Substitutions in a minibinder against a plant pentatricopeptide repeat protein

The site on this target, a pentatricopeptide repeat-containing protein (At5g15300-like) from Petrosaviidae, posed a mixed chemical problem. It offered aromatic and aliphatic side chains to bury, but set them among arginines, which are costly to take out of water without a partner. A helical binder of 93 residues had to accommodate both.

Target sequence: MIRKSRRKREHAEIWPWCRSLRALRQIHGLMVVRGFLSDPSTLRELIFCSAISIPFAMPYALQLFDQIPHPDLFIWNTVIRGAAHTATPLDAVSLFSRMELSGARPNKLTFPFLLRACTKLSSPFLGSQFHSKILKLG

Starting binder: MADRFDLRFAFSLANEIMKEFFGDGGEDQEDIDDFLDIFFEVYLEEYDKFKKKAEENEDLSEEELDKLLEEFEKKMEKKMKKKVKKMLKKKKQ

The predicted pose of the binder on its target:
Amino acid sequence: MIRKSRRKREHAEIWPWCRSLRALRQIHGLMVVRGFLSDPSTLRELIFCSAISIPFAMPYALQLFDQIPHPDLFIWNTVIRGAAHTATPLDAVSLFSRMELSGARPNKLTFPFLLRACTKLSSPFLGSQFHSKILKLG
Amino acid sequence: MADRFDLRFAFSLANEIMKEFFGDGGEDQEDIDDFLDIFFEVYLEEYDKFKKKAEENEDLSEEELDKLLEEFEKKMEKKMKKKVKKMLKKKKQ
Repeated sequence: MIRKSRRKREHAEIWPWCRSLRALRQIHGLMVVRGFLSDPSTLRELIFCSAISIPFAMPYALQLFDQIPHPDLFIWNTVIRGAAHTATPLDAVSLFSRMELSGARPNKLTFPFLLRACTKLSSPFLGSQFHSKILKLG
Repeated sequence: MADRFDLRFAFSLANEIMKEFFGDGGEDQEDIDDFLDIFFEVYLEEYDKFKKKAEENEDLSEEELDKLLEEFEKKMEKKMKKKVKKMLKKKKQ
């Protein structure tokens, strides 16, 4: 039973049950206690849940993000997306600046939410700059 | 130790047990949160016991390690079944 379920469970996910900050804190706490914060796929899920899936959890997402020494492109795009949907969309622009300073290279998925943040900020100057960067990606 | 075995195993076991008690969704998120609190408390306690047994025998065979894992799983299921049933009865007041 358990062995058979374990093979099927490779595709089963706990993440659909993670719909509250309380649940997320428990999963994160387990990862800390057990030393699993280096697993890239689990880190991506943790960031996605906190930045996107759970309402009003963006501050927690940023705390998690700041503890990741080398965030991958998925994680960068996810926190930028999450920040663009908060009450402070300027945070998405700040995260993009941090992304560029870290040497991470944006892709086509980086910019749609930055453009949305620019609209919320009523900044056509920033919007024009991001449109130029999109065109240079080809 | 078997770290990959630890994380994915824990998440998979929690999901399996949660489906047995709550089905495929539509349940109260507070009940899910309470379940997860209980699960990870029991998991950490039973994992510490498993880890100590595995470390006391540095030359454990694969078969002996499988036996320790089966004992761990049985204890997890027994404790979770008991604690979750008690939790659900309290909420039915």

The binder faced this surface mainly with its first two helices. All structures and binding effects here were predicted rather than measured, and may be mistaken. Each mutant was compared with the parent sequence, meaning the best design up to that point.

1. For Asp34 to Ala, the predicted binding outlook was negative. Asp34, on the binder's second helix, had formed a salt bridge with target Arg22, and the mutant could not be placed on the target with confidence. A methyl group offers an arginine neither charge nor hydrogen bonds, so the missing carboxylate was the likely cause.

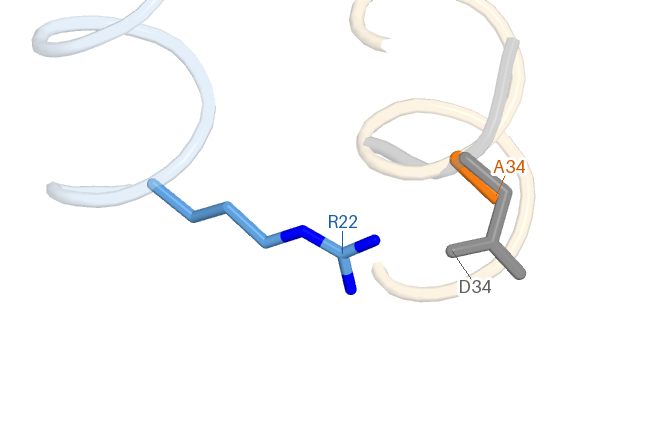
Asp34 to Ala beside target Arg22, with the old side chain in gray, the new one in orange and the target in blue. Only one of the repeated predictions is pictured each time, with dashes for its possible hydrogen bonds; some don't hold up in repeat predictions, and the text doesn't count them.

2. Met18 to Lys and Asp37 to Glu were evaluated together, and the result was a tighter predicted binder. On the first helix, Lys18 lay against target Trp17 as methionine had. On the second, the longer Glu37 kept the salt bridge to target Arg22 and still hydrogen bonded to Gln26, now by way of backbone. The binder settled differently: its Arg8 reached target Ala12, Ser41 and Glu45, while its Tyr43 and Tyr47 lost hydrogen bonds to target Arg34. Neither substitution could be credited alone, and both were carried forward.

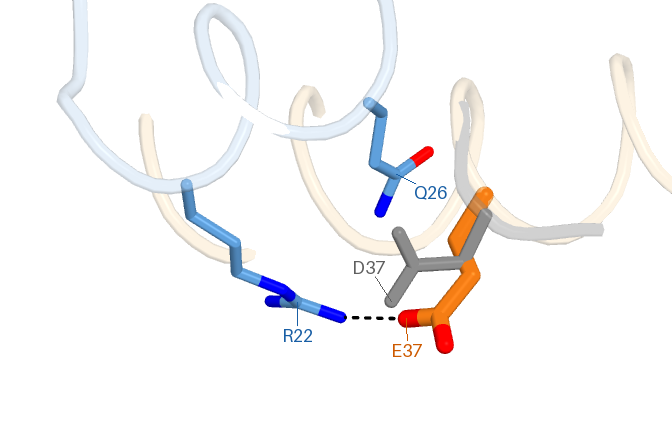
Asp37 to Glu, with target Arg22 and Gln26.

3. The mutant combining Asp33 to Gly with Asp34 to Trp looked like a large step backward in the prediction. Asp33 had hydrogen bonded to target Ser20 and rested against Arg22, the salt-bridge partner of Asp34. No reliable complex emerged without them. Losing neighboring acids beside an arginine was a plausible cause, though glycine might also have loosened the helix and tryptophan crowded the site.

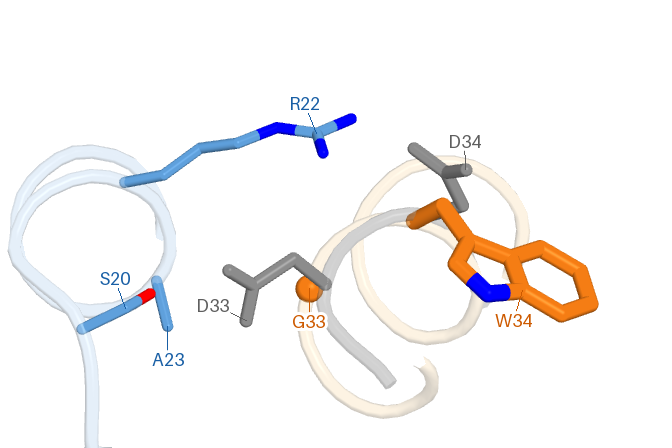
Asp33 to Gly and Asp34 to Trp, laid onto the parent's pose, with target Ser20, Arg22 and Ala23.

4. The Leu7 to Glu variant was predicted to gain affinity. At the start of the first helix, leucine had touched target Ile14, Leu30 and Met31. Glutamate instead lay along target Phe36 and hydrogen bonded to Thr42, despite the nearby negative charge of Asp39. Binder Arg8 lost its recent contacts, but Phe11 picked up target Met31, Gln29 bonded to the backbone of target Trp17, and Asp33 formed a salt bridge with target Arg22. The benefit may have come from this wider adjustment as much as from the glutamate's own contacts. Glu7 joined the parent sequence.

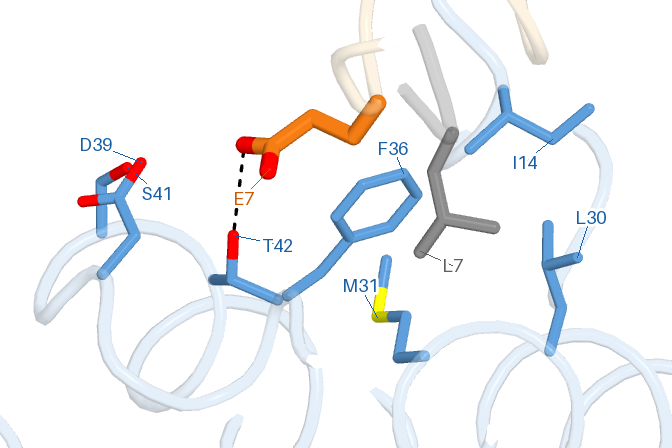
Leu7 to Glu, with target Ile14, Leu30, Met31, Phe36, Asp39 and Thr42 among the residues drawn.

5. With Arg4 to Phe and Phe11 to Glu, the computed outlook was strongly negative, and the binder's position became uncertain. Arg4, in the N-terminal loop, had made no lasting contact, whereas Phe11 had sat against target Ile14 and Met31. A carboxylate on that hydrophobic patch was the obvious suspect, although the substitutions were never separated.

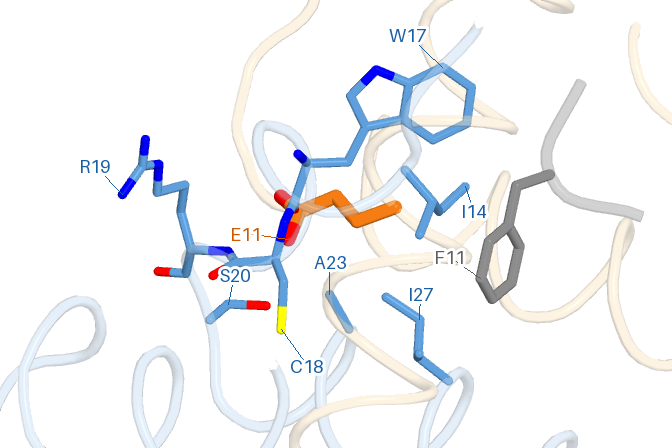
Phe11 to Glu, laid onto the parent's pose, with target Ile14, Trp17, Ala23 and Ile27 among the residues drawn.

6. Asp66 to Tyr gave a looser predicted binder. The aspartate, on the third helix, had no steady partner on the target. Tyrosine reached target Arg6, as did binder Phe9, so the added contacts did not explain the decline. Removing negative charge near such a basic segment may have cost more than the ring supplied.

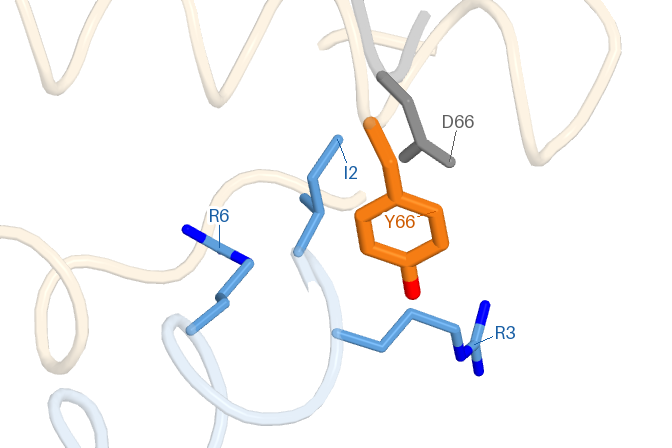
Asp66 to Tyr, with target Ile2, Arg3 and Arg6.

7. The Ala14 to Thr mutant looked like a step backward in the models. Both residues touched target Trp17 from the first helix, but with threonine, binder Phe11 exchanged target Met31 for Leu30, and Glu7 lost its bond to target Thr42. Threonine is branched, more polar and a poorer helix former than alanine, which may have disturbed the seating of this helix.

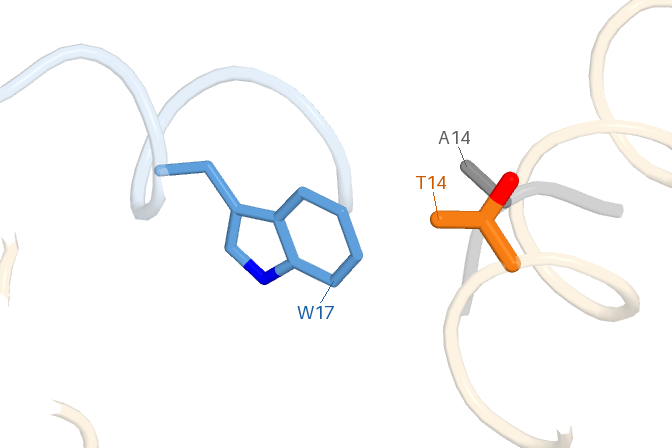
Ala14 to Thr beside target Trp17, with the parent laid onto the new pose.

8. The Ala14 to Ser variant was expected to lose a great deal of affinity. Serine did not maintain the contact with target Trp17, and the binder moved, separating its Glu7 from target Thr42 and its Phe40 from target Ile27. Since serine is smaller than threonine, bulk alone could not account for both results. The position seemed to prefer a nonpolar residue comfortable in a helix.

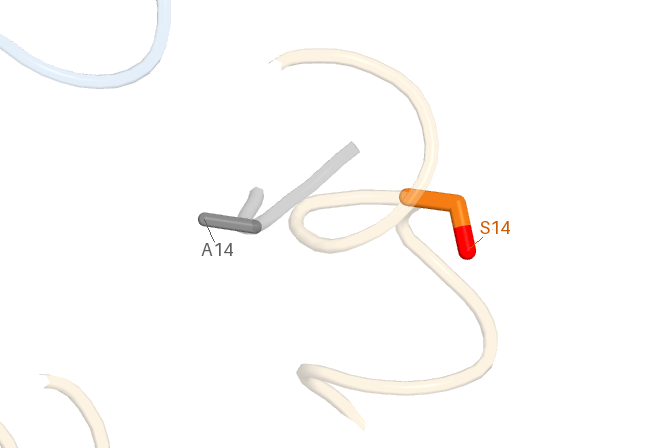
Ala14 to Ser, with the parent laid onto the new pose and no target residue near enough to draw.

9. For Asn15 to Gly, the predicted outlook was neutral. Asparagine had rested against target Ala12 and Trp17, whereas glycine only grazed the tryptophan. Binder Ala14 and Phe35 also slipped off that ring, while Glu7 and Phe9 gained contacts with target Asp39 and Arg9, respectively. Either these offset the losses or the asparagine contributed little. The parent sequence was retained.

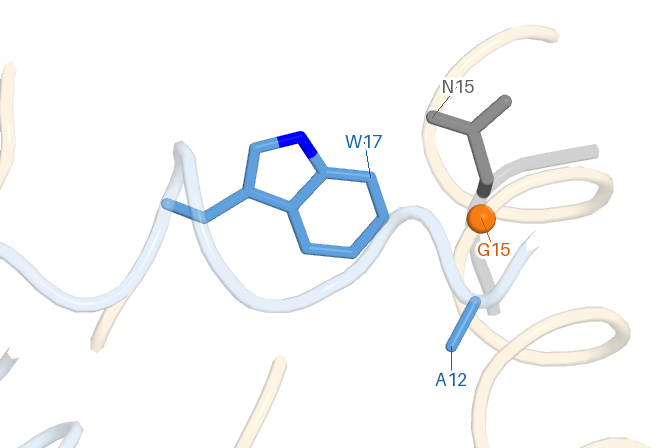
Asn15 to Gly, with target Ala12 and Trp17.

10. Glu16 to Gln was modelled as binding about as tightly as the parent sequence. The neutral amide gave up a salt bridge from the first helix to target Arg9 and lay against target Ile2 instead. That ion pair was apparently dispensable, as is common where water competes for both charges. Glu16 stayed.

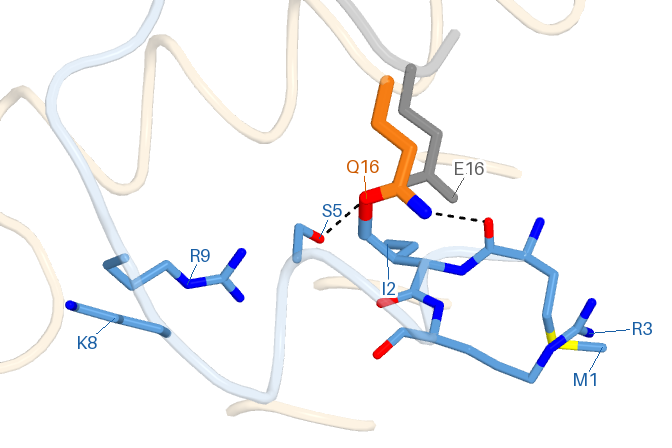
Glu16 to Gln, with target Ile2, Ser5 and Arg9 among the residues drawn.

11. The Leu13 to Val mutant looked like a wash in the prediction and was not kept. Both side chains merely brushed target Arg9, so shortening this first-helix residue changed little locally. Binder Phe11 gained target Leu30, while hydrogen bonds from Phe5 to target Arg34 and from Glu7 to target Thr42 disappeared, suggesting that neither was essential.

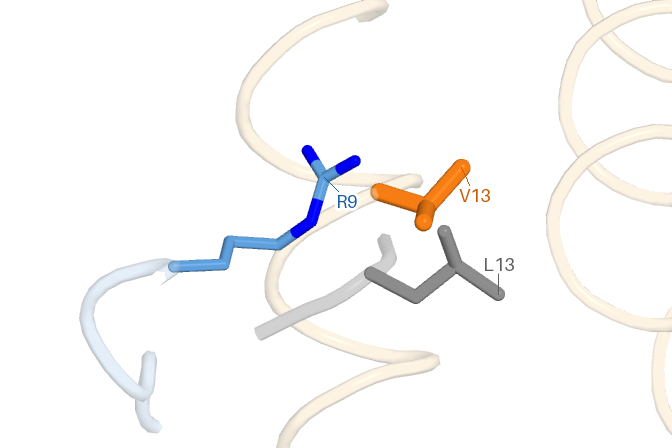
Leu13 to Val beside target Arg9, with the parent laid onto the new pose.

12. The Phe40 to Val variant was predicted to gain affinity. From the second helix, phenylalanine had covered target Gln26, Ile27 and Leu30. Valine kept Gln26 and Leu30, and binder Leu36, a turn away, took over Ile27. The ring had perhaps been too large for the space, with a compact hydrophobe letting its neighbor settle closer. Val40 was carried forward.

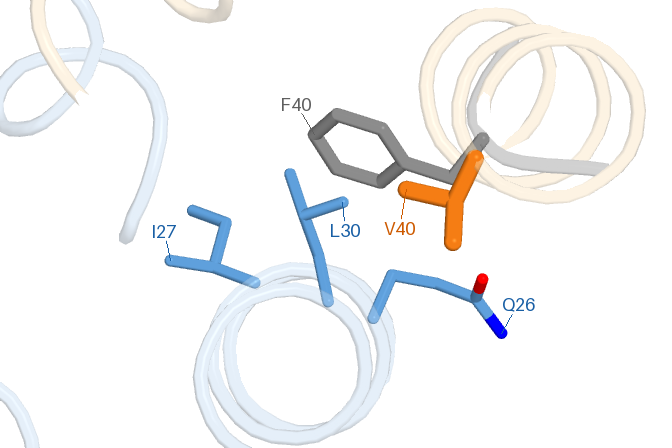
Phe40 to Val, with target Gln26, Ile27 and Leu30.

13. With Phe9 to Tyr and Leu36 to Val, the computed outlook was neutral. Position 9, on the first helix, left target Arg9 for Arg6 and Lys8 and hydrogen bonded to the Arg6 backbone. Val36 kept leucine's partners, target Trp17, Ala23 and Ile27, and added Gln26. As the binder repositioned, its Phe39 and Tyr43 gained contacts, but Phe5 and Glu7 lost hydrogen bonds. The exchange appeared even, and neither substitution was adopted.

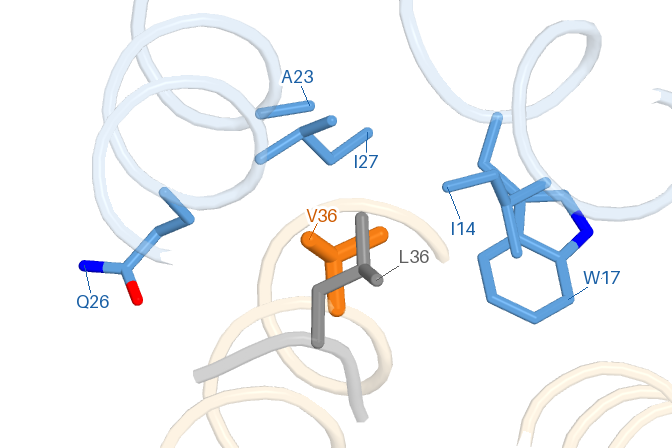
Leu36 to Val, with target Ile14, Trp17, Ala23, Gln26 and Ile27.

14. Ala14 to Pro together with Ile32 to Lys gave a looser predicted binder. Both original residues had touched target Trp17, one from each of the first two helices. Proline lost that contact and lysine scarcely made it. The binder was displaced, its Glu7 leaving target Phe36 and Thr42. Poorer coverage of the tryptophan was a reasonable explanation, but this mutant could not apportion the blame.

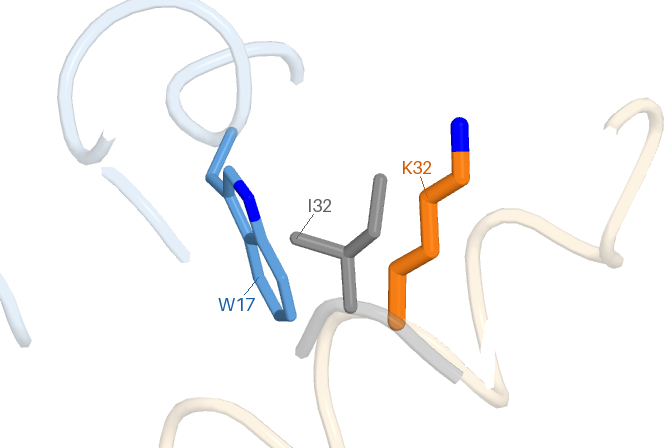
Ile32 to Lys, with target Trp17.

15. Ala14 to Pro alone also looked like a step backward in the models. Contact with target Trp17 was again lost, and as the binder moved, Phe5 and Glu7 left target Arg34 and Phe36, respectively. Proline lacks the amide hydrogen needed within a helix, which fitted a preference for a good helix former here, though it left unexplained why serine had fared worse. Proline was thus enough to lower predicted binding, and the effect of Lys32 remained unresolved.

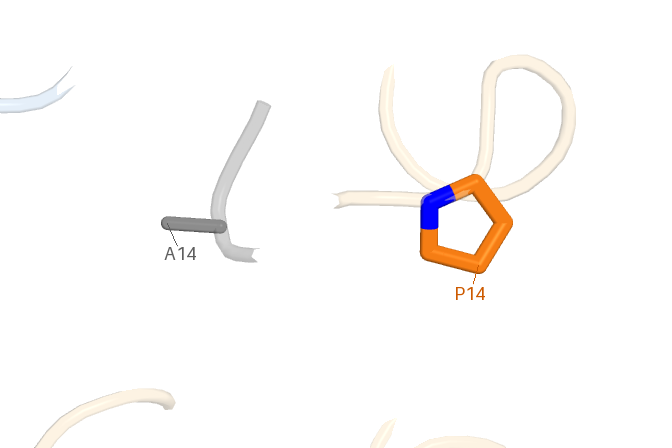
Ala14 to Pro, with the parent laid onto the new pose and no target residue near enough to draw.

16. The Glu73 to Gln variant was expected to keep the affinity of the parent sequence. Glutamate had reached from the third helix to form a salt bridge with target Arg9, and glutamine found no stable partner. As at position 16, an ion pair with this arginine seemed to matter little. The parent sequence stood.

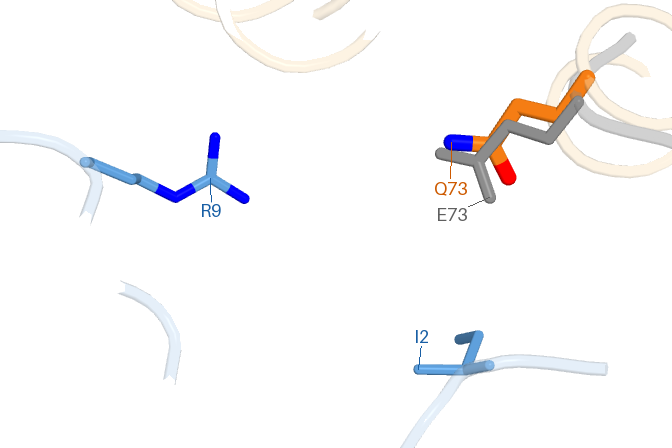
Glu73 to Gln, with target Ile2 and Arg9.

The best design was mutant 12, which carried Leu7 to Glu, Met18 to Lys, Asp37 to Glu and Phe40 to Val. It was predicted to bind far better than the starting design, and its interface was modelled with confidence.

Final binder: MADRFDERFAFSLANEIKKEFFGDGGEDQEDIDDFLEIFVEVYLEEYDKFKKKAEENEDLSEEELDKLLEEFEKKMEKKMKKKVKKMLKKKKQ

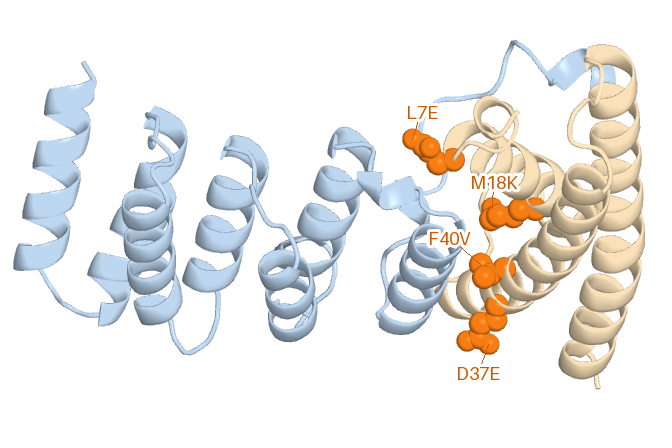
The final complex, with the target in pale blue, the binder in pale orange and the side chains that differ from the start as orange spheres.

The predictions favored a binder that met target Arg22 with acids at positions 33, 34 and 37, with the most direct evidence for Asp34. They favored alanine at 14, beside target Trp17, a ring also flanked by binder Lys18, Ile32, Phe35 and Leu36. The hydrophobic stretch of the target was served by Phe11 against Ile14 and Met31, Leu36 against Ile27, and a compact valine at 40 against Leu30. At the margin, glutamate suited position 7 better than leucine, and binder Tyr43, Leu44 and Tyr47 lay along target Arg34.

The models argued against removing the acid at 34, putting serine, threonine or proline at 14, placing tyrosine at 66 and, less certainly, introducing a charge at 11. Individual salt bridges to target Arg9 appeared optional, as did the particular side chains at binder positions 13 and 15. Overall, the predictions favored charge paired at target Arg22 and well-fitted nonpolar side chains beside it over simply adding contacts.